# A nanobody against bacterial 5-formyltetrahydrofolate cyclo-ligase

The surface that this nanobody covered on bacterial 5-formyltetrahydrofolate cyclo-ligase combined loops rich in aromatic residues and glycine with parts of strands and helices, including a basic helix near the N terminus. All structures and binding outcomes here were computed from a model's assessment of the interface, not measured.

Target sequence: MDEMTDKREIRKRIMTIRNAMPTEAIAAKSREIVRRLMELREIREASTLMVFLNFGSEVVTDGLIEWGWAAGNRIVVPLCHPESREMTPCLIDSFNELETGHYGIREPKADQPRVVTPGEIDAVLVPAVAFDRRGYRVGYGGGYYDRFLPKAPRAARIGAVFACQIVPEVPTGLYDAKAQRIVTEEGIIVPADERRLPV

Starting nanobody sequence: QVQLVESGGGLVQAGGTLKLSCAASGSTYNIIYMAWYRQAPGKQRELVASINFGGTTKYADSVKGRFTISKDNAENTLYLRMNSLKPEDTAVYYCKAAIPLDRSAAEYWGQGTQVTVSS

Predicted structure:
Amino acid sequence: MDEMTDKREIRKRIMTIRNAMPTEAIAAKSREIVRRLMELREIREASTLMVFLNFGSEVVTDGLIEWGWAAGNRIVVPLCHPESREMTPCLIDSFNELETGHYGIREPKADQPRVVTPGEIDAVLVPAVAFDRRGYRVGYGGGYYDRFLPKAPRAARIGAVFACQIVPEVPTGLYDAKAQRIVTEEGIIVPADERRLPV
Amino acid sequence: QVQLVESGGGLVQAGGTLKLSCAASGSTYNIIYMAWYRQAPGKQRELVASINFGGTTKYADSVKGRFTISKDNAENTLYLRMNSLKPEDTAVYYCKAAIPLDRSAAEYWGQGTQVTVSS
């Protein structure tokens, strides 16, 4: 009840801030985030890396994708199914395999997608409206990553957001998945090692 | 939720000028795309012009050089300035906005404004 209202208010506040950033700032901060991602062990050691295709004021991910191809990684991007709100992970070898939808949202061309089994994915770059320092997120409200992440349980979950998207506390449910790393232009957040209390 | 209200349509002689407006209200902070579409009698609705989050514009070939899309972010209002109007531009003009739903978007449409260009 209050959780849904709190998430709605976080989305409004953070999206207002992020959407106010100049294009040059988005580009510069995104380059710094990509540089930090390329140094992250979970990224460098991934054979199959799932990367979101940015839209709007999101972190620009194209540089990471290009680096991954040059490094010999399998790059996987989401193909969304609005009716079920599920994502199909699809291998791409070039940006020419993408089509741009009406709103600048790129996705794999639907006629012959090269589907990857989620269990093959070693790392998932996770977009969000907000993260807290514990690794929990507020998404856009579609639920796509909430449905997808359980299907790739061995994949490292790495958040990529601007520093302005870090909030003190995200409302959480008992089963919310968290990121193990959050990368911003200001640094890498390693959520506190939550010891599961010995029983 | 976004609501869109178009205005500025009317009757104009060929070669004339009109300026359409689309006032957006509601959750406007989250709009990532706005566009003008048009539908002539007996035809499919077609894109006229669009503007994305970064300010990049696109135009249909049939209106390029004659029409200009712009947005006033302070007033949350989309505009279409239409110059050198032709009878072929006669249509109902619709405003469209998109708000993100993760990797997809929700679309919102206005009710339309009629533009009629006489010979």

At the start, the binder's CDR3 lay against target F55, Y103, Y140, Y144 and Y145. CDR1 reached the N-terminal helix and also touched target F55, H102 and Y103, while CDR2 met target N19, G56 and S57. A script chose the substitutions, and each mutant was built from and compared with the working design, the best one up to that point.

## The CDR3 tip and the flanking loops

Predicted affinity for the I32R and R103S mutant fell sharply. In CDR1, I32 had rested on target F55. In CDR3, R103 had formed a salt bridge with target E58, hydrogen-bonded to the backbone of target L53, and lain among target F55, P78, C80, P127 and Y145. Serine is too short to span that pocket, and arginine at 32 put a charge at a hydrophobic contact. Either could have mattered, but the mutant had no reliable modelled position.

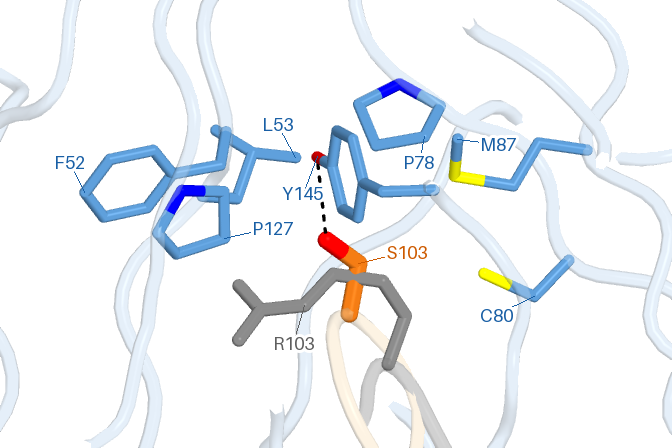
Binder R103S, with the old side chain in gray and the new in orange, is shown among target residues in blue, including L53, C80, P127 and Y145. Throughout, dashed lines are the polar contacts of just the one model drawn; some don't hold up in repeat predictions, and the text doesn't count them.

The computed affinity of the F53S and R103F mutant decreased greatly. Serine removed the CDR2 ring that had covered target N19, G56 and S57. Phenylalanine kept bulk at binder position 103 but could offer neither arginine's salt bridge nor its hydrogen bond. The new contacts were too uncertain to read.

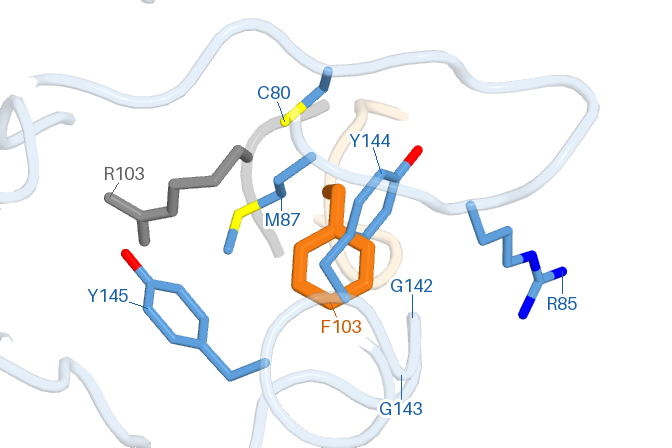
Binder R103F is overlaid on the earlier design's pose, near target C80, R85, Y144 and Y145.

When the binder carried N30D, its predicted affinity fell. This CDR1 asparagine had only grazed target M15 and N19, and aspartate added a negative charge with almost the same shape. The mutant could not be placed with confidence, and the contacts did not explain the loss.

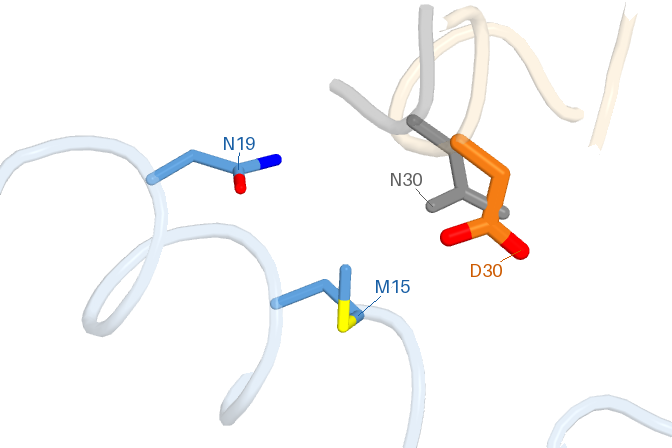
Binder N30D is shown beside target M15 and N19.

N30R, Y33H and R103L together weakened predicted binding severely. In CDR1, a long cation replaced the asparagine near the target helix, and a smaller ring replaced the tyrosine on target H102 and Y103. Leucine at binder 103 could supply hydrophobic surface but no partner for target E58. No dependable complex emerged to separate these effects.

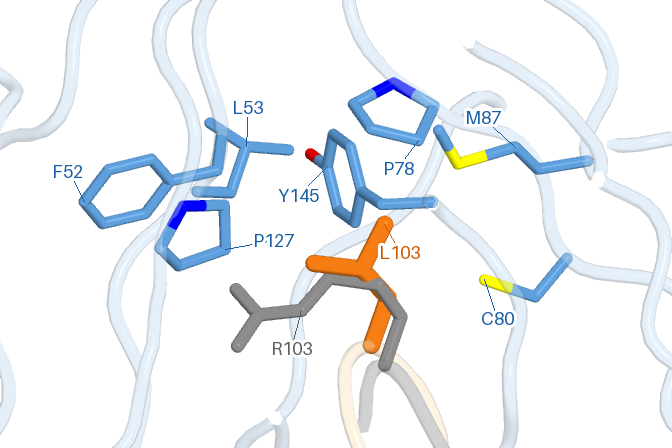
Binder R103L is shown with target L53, P78, C80, P127 and Y145.

With Y29D, D102E and R103E introduced, the computed verdict was a large impairment. Binder Y29 had leaned on target K12 and M15, and binder D102 on target Y140, Y144 and Y145. The mutant lost the CDR1 ring, lengthened one acid and reversed the charge that had paired with target E58. Repulsion was plausible, though the binding geometry remained unresolved.

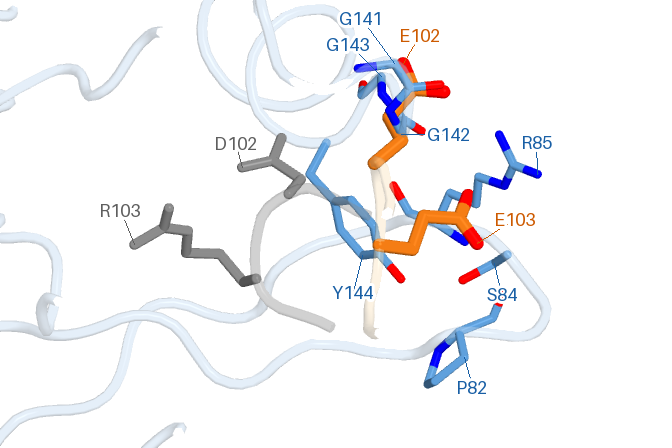
Binder R103E and D102E are overlaid on the earlier design's pose, near target P82, R85, G142 and Y144.

Predicted affinity dropped steeply for the I32W, F53N and D102R mutant. It put a much larger residue where binder I32 had met target F55, removed the CDR2 ring, and swapped the short acid beside the target tyrosines for a long base. Crowding or lost packing may have contributed, but there was no trustworthy pose to check. The starting sequence remained the working design.

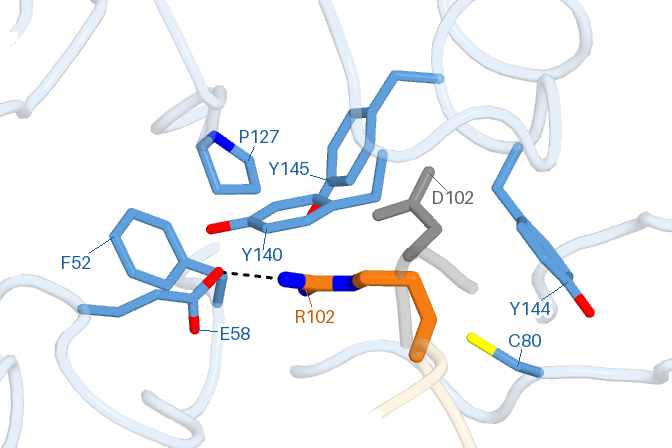
Binder D102R is shown with target E58, Y140, Y144 and Y145.

## Around target F55, Y140 and the N-terminal helix

The modelled affinity of the P100R and R103G mutant increased. In CDR3, R100 kept the proline's contacts with target F55 and Y140 and took over the salt bridge to target E58, although it came near the like-charged target R18. Binder G103 only brushed target C80 and I105. Elsewhere, binder Y29 gained target R11 but lost its backbone hydrogen bond to N19, binder F53 traded target S57 for F55, and binder K96 stopped packing against target Y103.

The binder's arginine at 103 was therefore replaceable despite its extensive contacts. R100 may have compensated for it, or glycine may have let the loop settle differently. Both substitutions entered the working design.

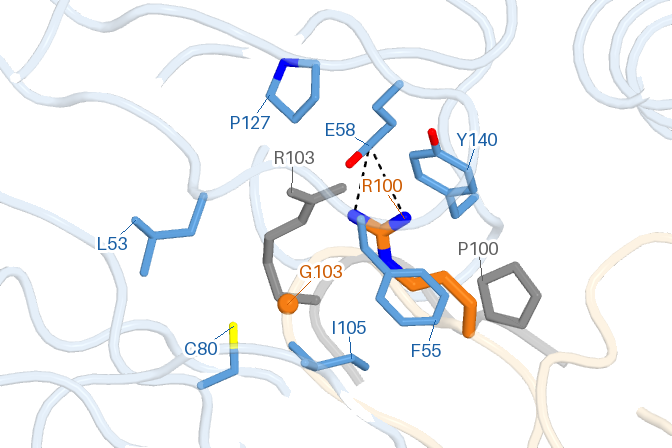
Binder R103G and P100R are shown with target F55, E58, C80, I105 and Y140.

Y29F strengthened predicted binding and was carried forward. The CDR1 ring stayed on target R11 and M15, left K12 and gained Y140. Only a hydroxyl had been removed, which suggested that a less polar ring fitted better between the methionine, the arginine's aliphatic stem and the target tyrosine.

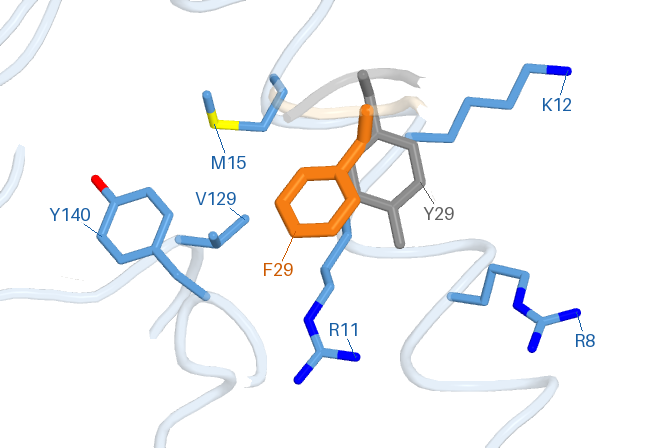
Binder Y29F is shown with target R11, K12, M15 and Y140.

## The contacts at target Y103 and Y144

Once Y33F, F53N and S104G were introduced, the prediction was for much poorer binding. Binder F33 still lay on target Y103, but N53 kept none of the CDR2 ring's contacts with target N19, F55 and G56. In CDR3, G104 lost serine's hydrogen bond to target Y144 and its packing against P82. New hydrogen bonds from binder D102 to the backbone of target Y140 and Y144 apparently did not make up for these losses.

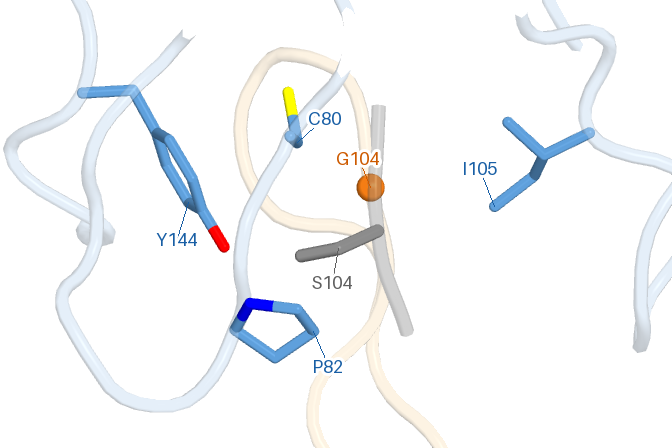
Binder S104G is shown with target C80, P82, I105 and Y144.

Predicted affinity for the R100G and S104F mutant went far down. Glycine at 100 gave up the salt bridge to target E58 and scarcely reached F55 and Y140. Binder F104 still met target P82 and Y144 but had no hydroxyl for the hydrogen bond. Both the emptied space and the missing polar contact were plausible causes.

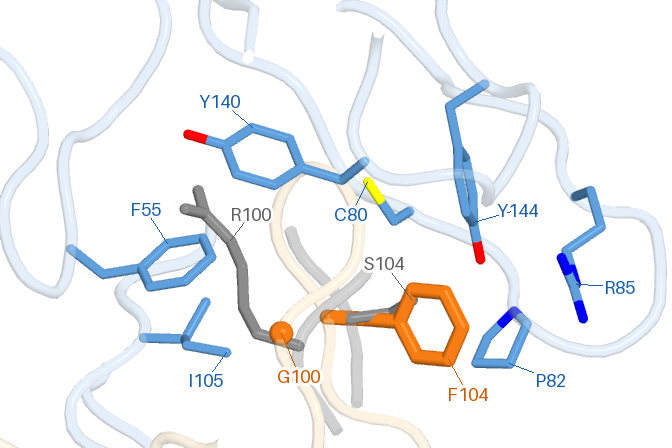
Binder S104F and R100G are shown with target F55, P82, Y140 and Y144.

With A98I in the binder, expected affinity fell. Isoleucine touched target Y103 as alanine had, but its CDR3 neighbours A105 and E107 lost their contacts with that ring, including the hydrogen bond from binder E107. The branched side chain probably held the tyrosine away from its other partners.

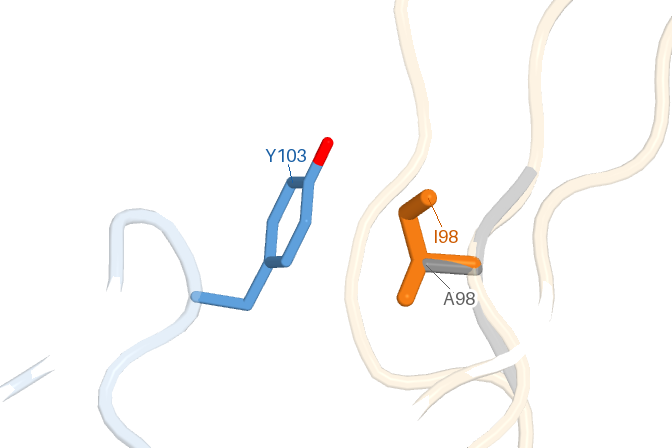
Binder A98I is shown beside target Y103.

F53H, A98F and D102R greatly weakened modelled binding. They made the CDR2 ring more polar, placed a bulky group beside target Y103, and reversed the charge next to target Y144 and Y145. Crowding at binder 98 would agree with the isoleucine result, but the complex was too uncertain to single out any substitution.

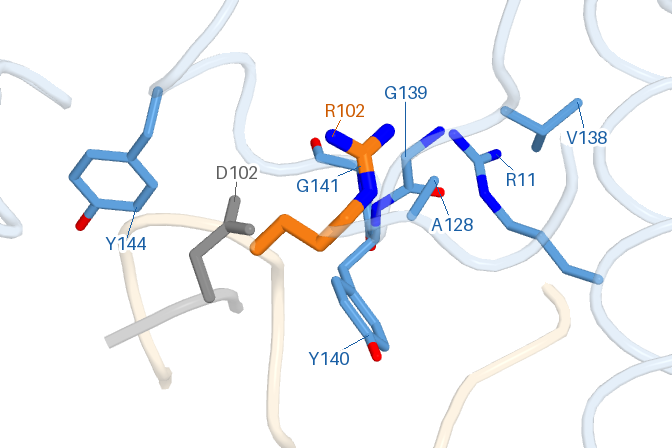
Binder D102R is overlaid on the earlier design's pose, near target R11, Y140, G141 and Y144.

For F53Q with L101I, the computed verdict was a severe impairment. Binder Q53 only skimmed target N19 and no longer covered F55 or G56. In CDR3, leucine at 101 had lain on target G142, whereas isoleucine met Y144. Binder D102 also shifted from target Y145 to Y140, and binder S104 left target P82. The loss could have come from the missing ring, the rearranged loop or both.

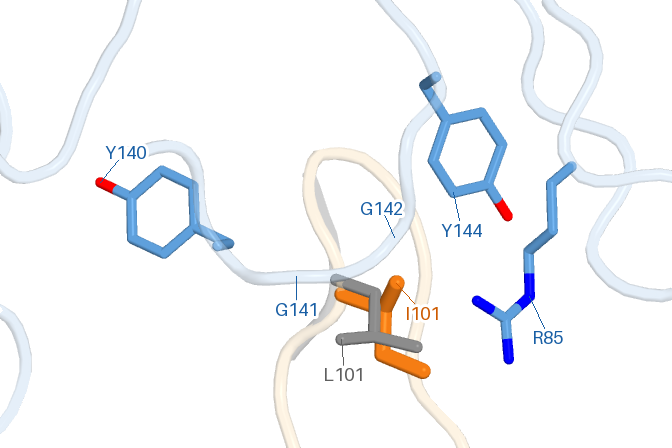
Binder L101I is shown with target Y140, G141, G142 and Y144.

Predicted affinity for the S27G and S104N mutant was much lower. Neither residue at CDR1 position 27 held a lasting target contact. Binder N104 kept a hydrogen bond to target Y144 but packed against C80 instead of P82 and Y144, while binder R100 moved from target Y140 to I105. The longer amide may have displaced CDR3, or glycine may have loosened CDR1.

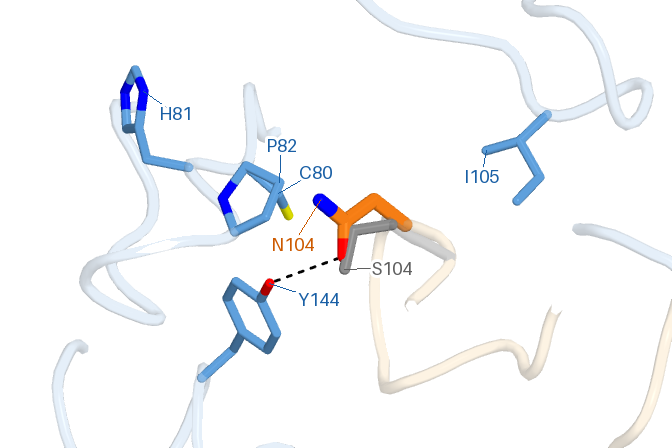
Binder S104N is shown with target C80, P82, I105 and Y144.

The modelled affinity of the K96I, L101S and G103P mutant decreased sharply. Within CDR3, I96 lost lysine's hydrogen bond to target Y103, and S101 made only glancing contact where leucine had covered target G142. Binder P103 gained packing against target P78, C80, M87 and Y144, but binder D102 left Y144 and approached the like-charged target E58, and binder F29 lost target Y140. Refilling the pocket apparently did not offset the disruption around it.

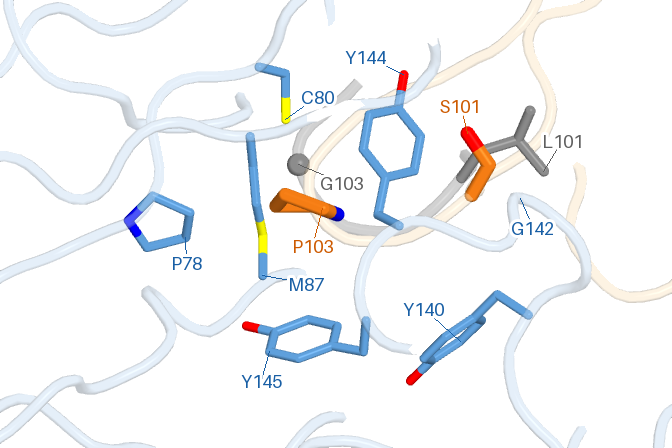
Binder G103P and L101S are shown with target P78, C80, M87, G142 and Y144.

When the binder carried G103D, S104F and A105L, its predicted affinity fell steeply. These substitutions enlarged a run of small CDR3 residues, adding an acid next to binder D102, removing the hydroxyl that bonded to target Y144, and adding bulk at target Y103. The loop may no longer have fitted, though no reliable placement was found. The working design still differed from the start only by Y29F, P100R and R103G.

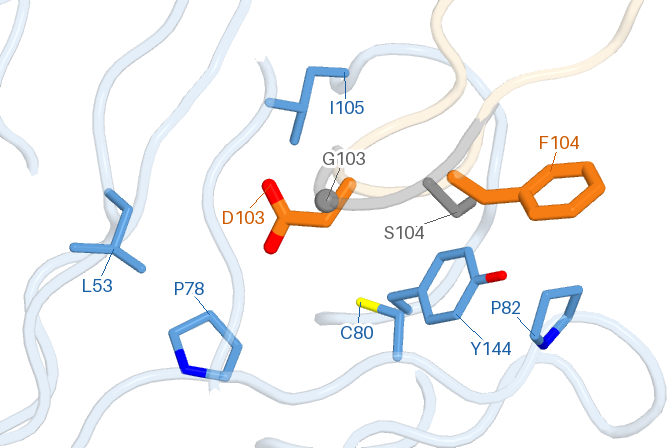
Binder S104F and G103D are shown with target P78, C80, P82 and Y144.

## CDR2 and the site beside target E58

G54D, K58N and R100F together strengthened predicted binding, and this mutant became the working design. Binder positions 54 and 58, in CDR2, had no stable target contact before or after. Binder F100 lay against target F55, E58, I105 and Y140, giving up the salt bridge but also removing the positive charge near target R18. Binder L101 gained target Y140 and Y144, and binder D102 gained Y140, while binder S104 lost target P82. An aromatic ring in this largely hydrophobic site was a reasonable explanation, but its effect was not separated from the CDR2 changes.

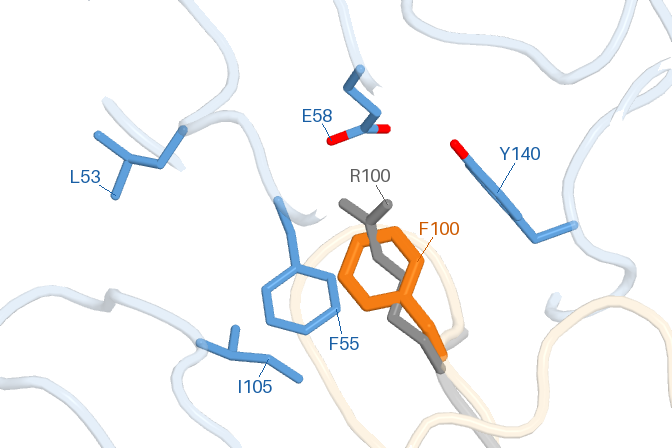
Binder R100F is shown with target L53, F55, E58, I105 and Y140.

With F100A introduced, the computed verdict was a large impairment, and the substitution was not kept. Alanine still touched target F55 but no longer reached E58, I105 or Y140. As a lone substitution, it tied the loss to removal of the ring, which probably served to bridge those residues.

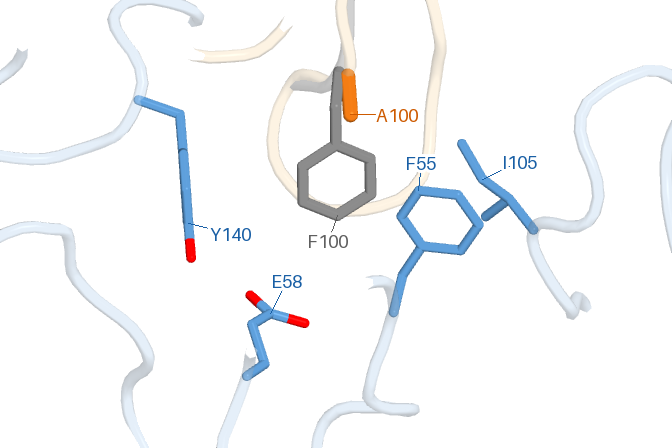
Binder F100A is shown with target F55, E58, I105 and Y140.

## The interface as a whole

The best design overall carried Y29F, G54D, K58N, P100F and R103G relative to the start. It was predicted to bind far better than the starting nanobody, and its interface was modelled with confidence.

Final nanobody sequence: QVQLVESGGGLVQAGGTLKLSCAASGSTFNIIYMAWYRQAPGKQRELVASINFDGTTNYADSVKGRFTISKDNAENTLYLRMNSLKPEDTAVYYCKAAIFLDGSAAEYWGQGTQVTVSS

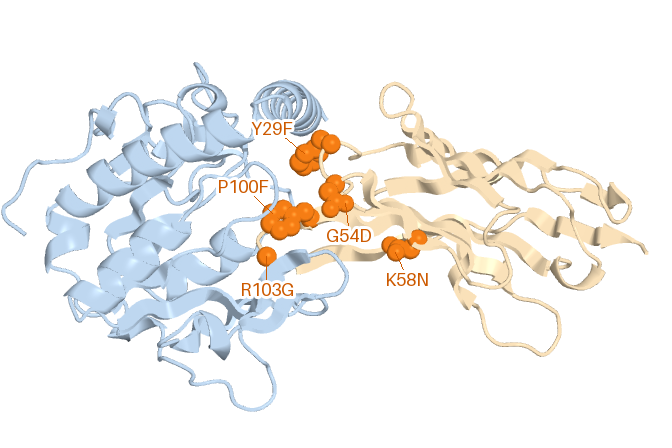
The whole final complex is shown with the target in pale blue, the binder in pale orange and the side chains that differ from the start as orange spheres.

The predictions favored a large side chain at binder 100, spanning target F55 and Y140. Phenylalanine served in the best design and arginine in earlier working designs, while mutants with alanine or glycine fared much worse. At binder 29, phenylalanine was preferred to tyrosine against target R11, M15 and Y140. Glycine was accepted at binder 103 alongside a large residue at 100, and every other replacement there belonged to a poorer combination.

Around target Y103, the favored binder kept small alanines at 98 and 105, hydrogen bonds from K96 and E107, and packing from I32 and Y33. Along the target stretch from Y140 to Y145, it kept the hydrophobic L101, the short acid D102 and the small hydroxyl-bearing S104. In CDR2 it kept the aromatic F53 over target G56.

Single substitutions argued against shrinking binder 100 to alanine, enlarging 98 to isoleucine or putting aspartate at 30. The predictions also disfavored polar replacements of binder F53, arginine at 102 and replacements of S104, though those were tested only alongside other changes.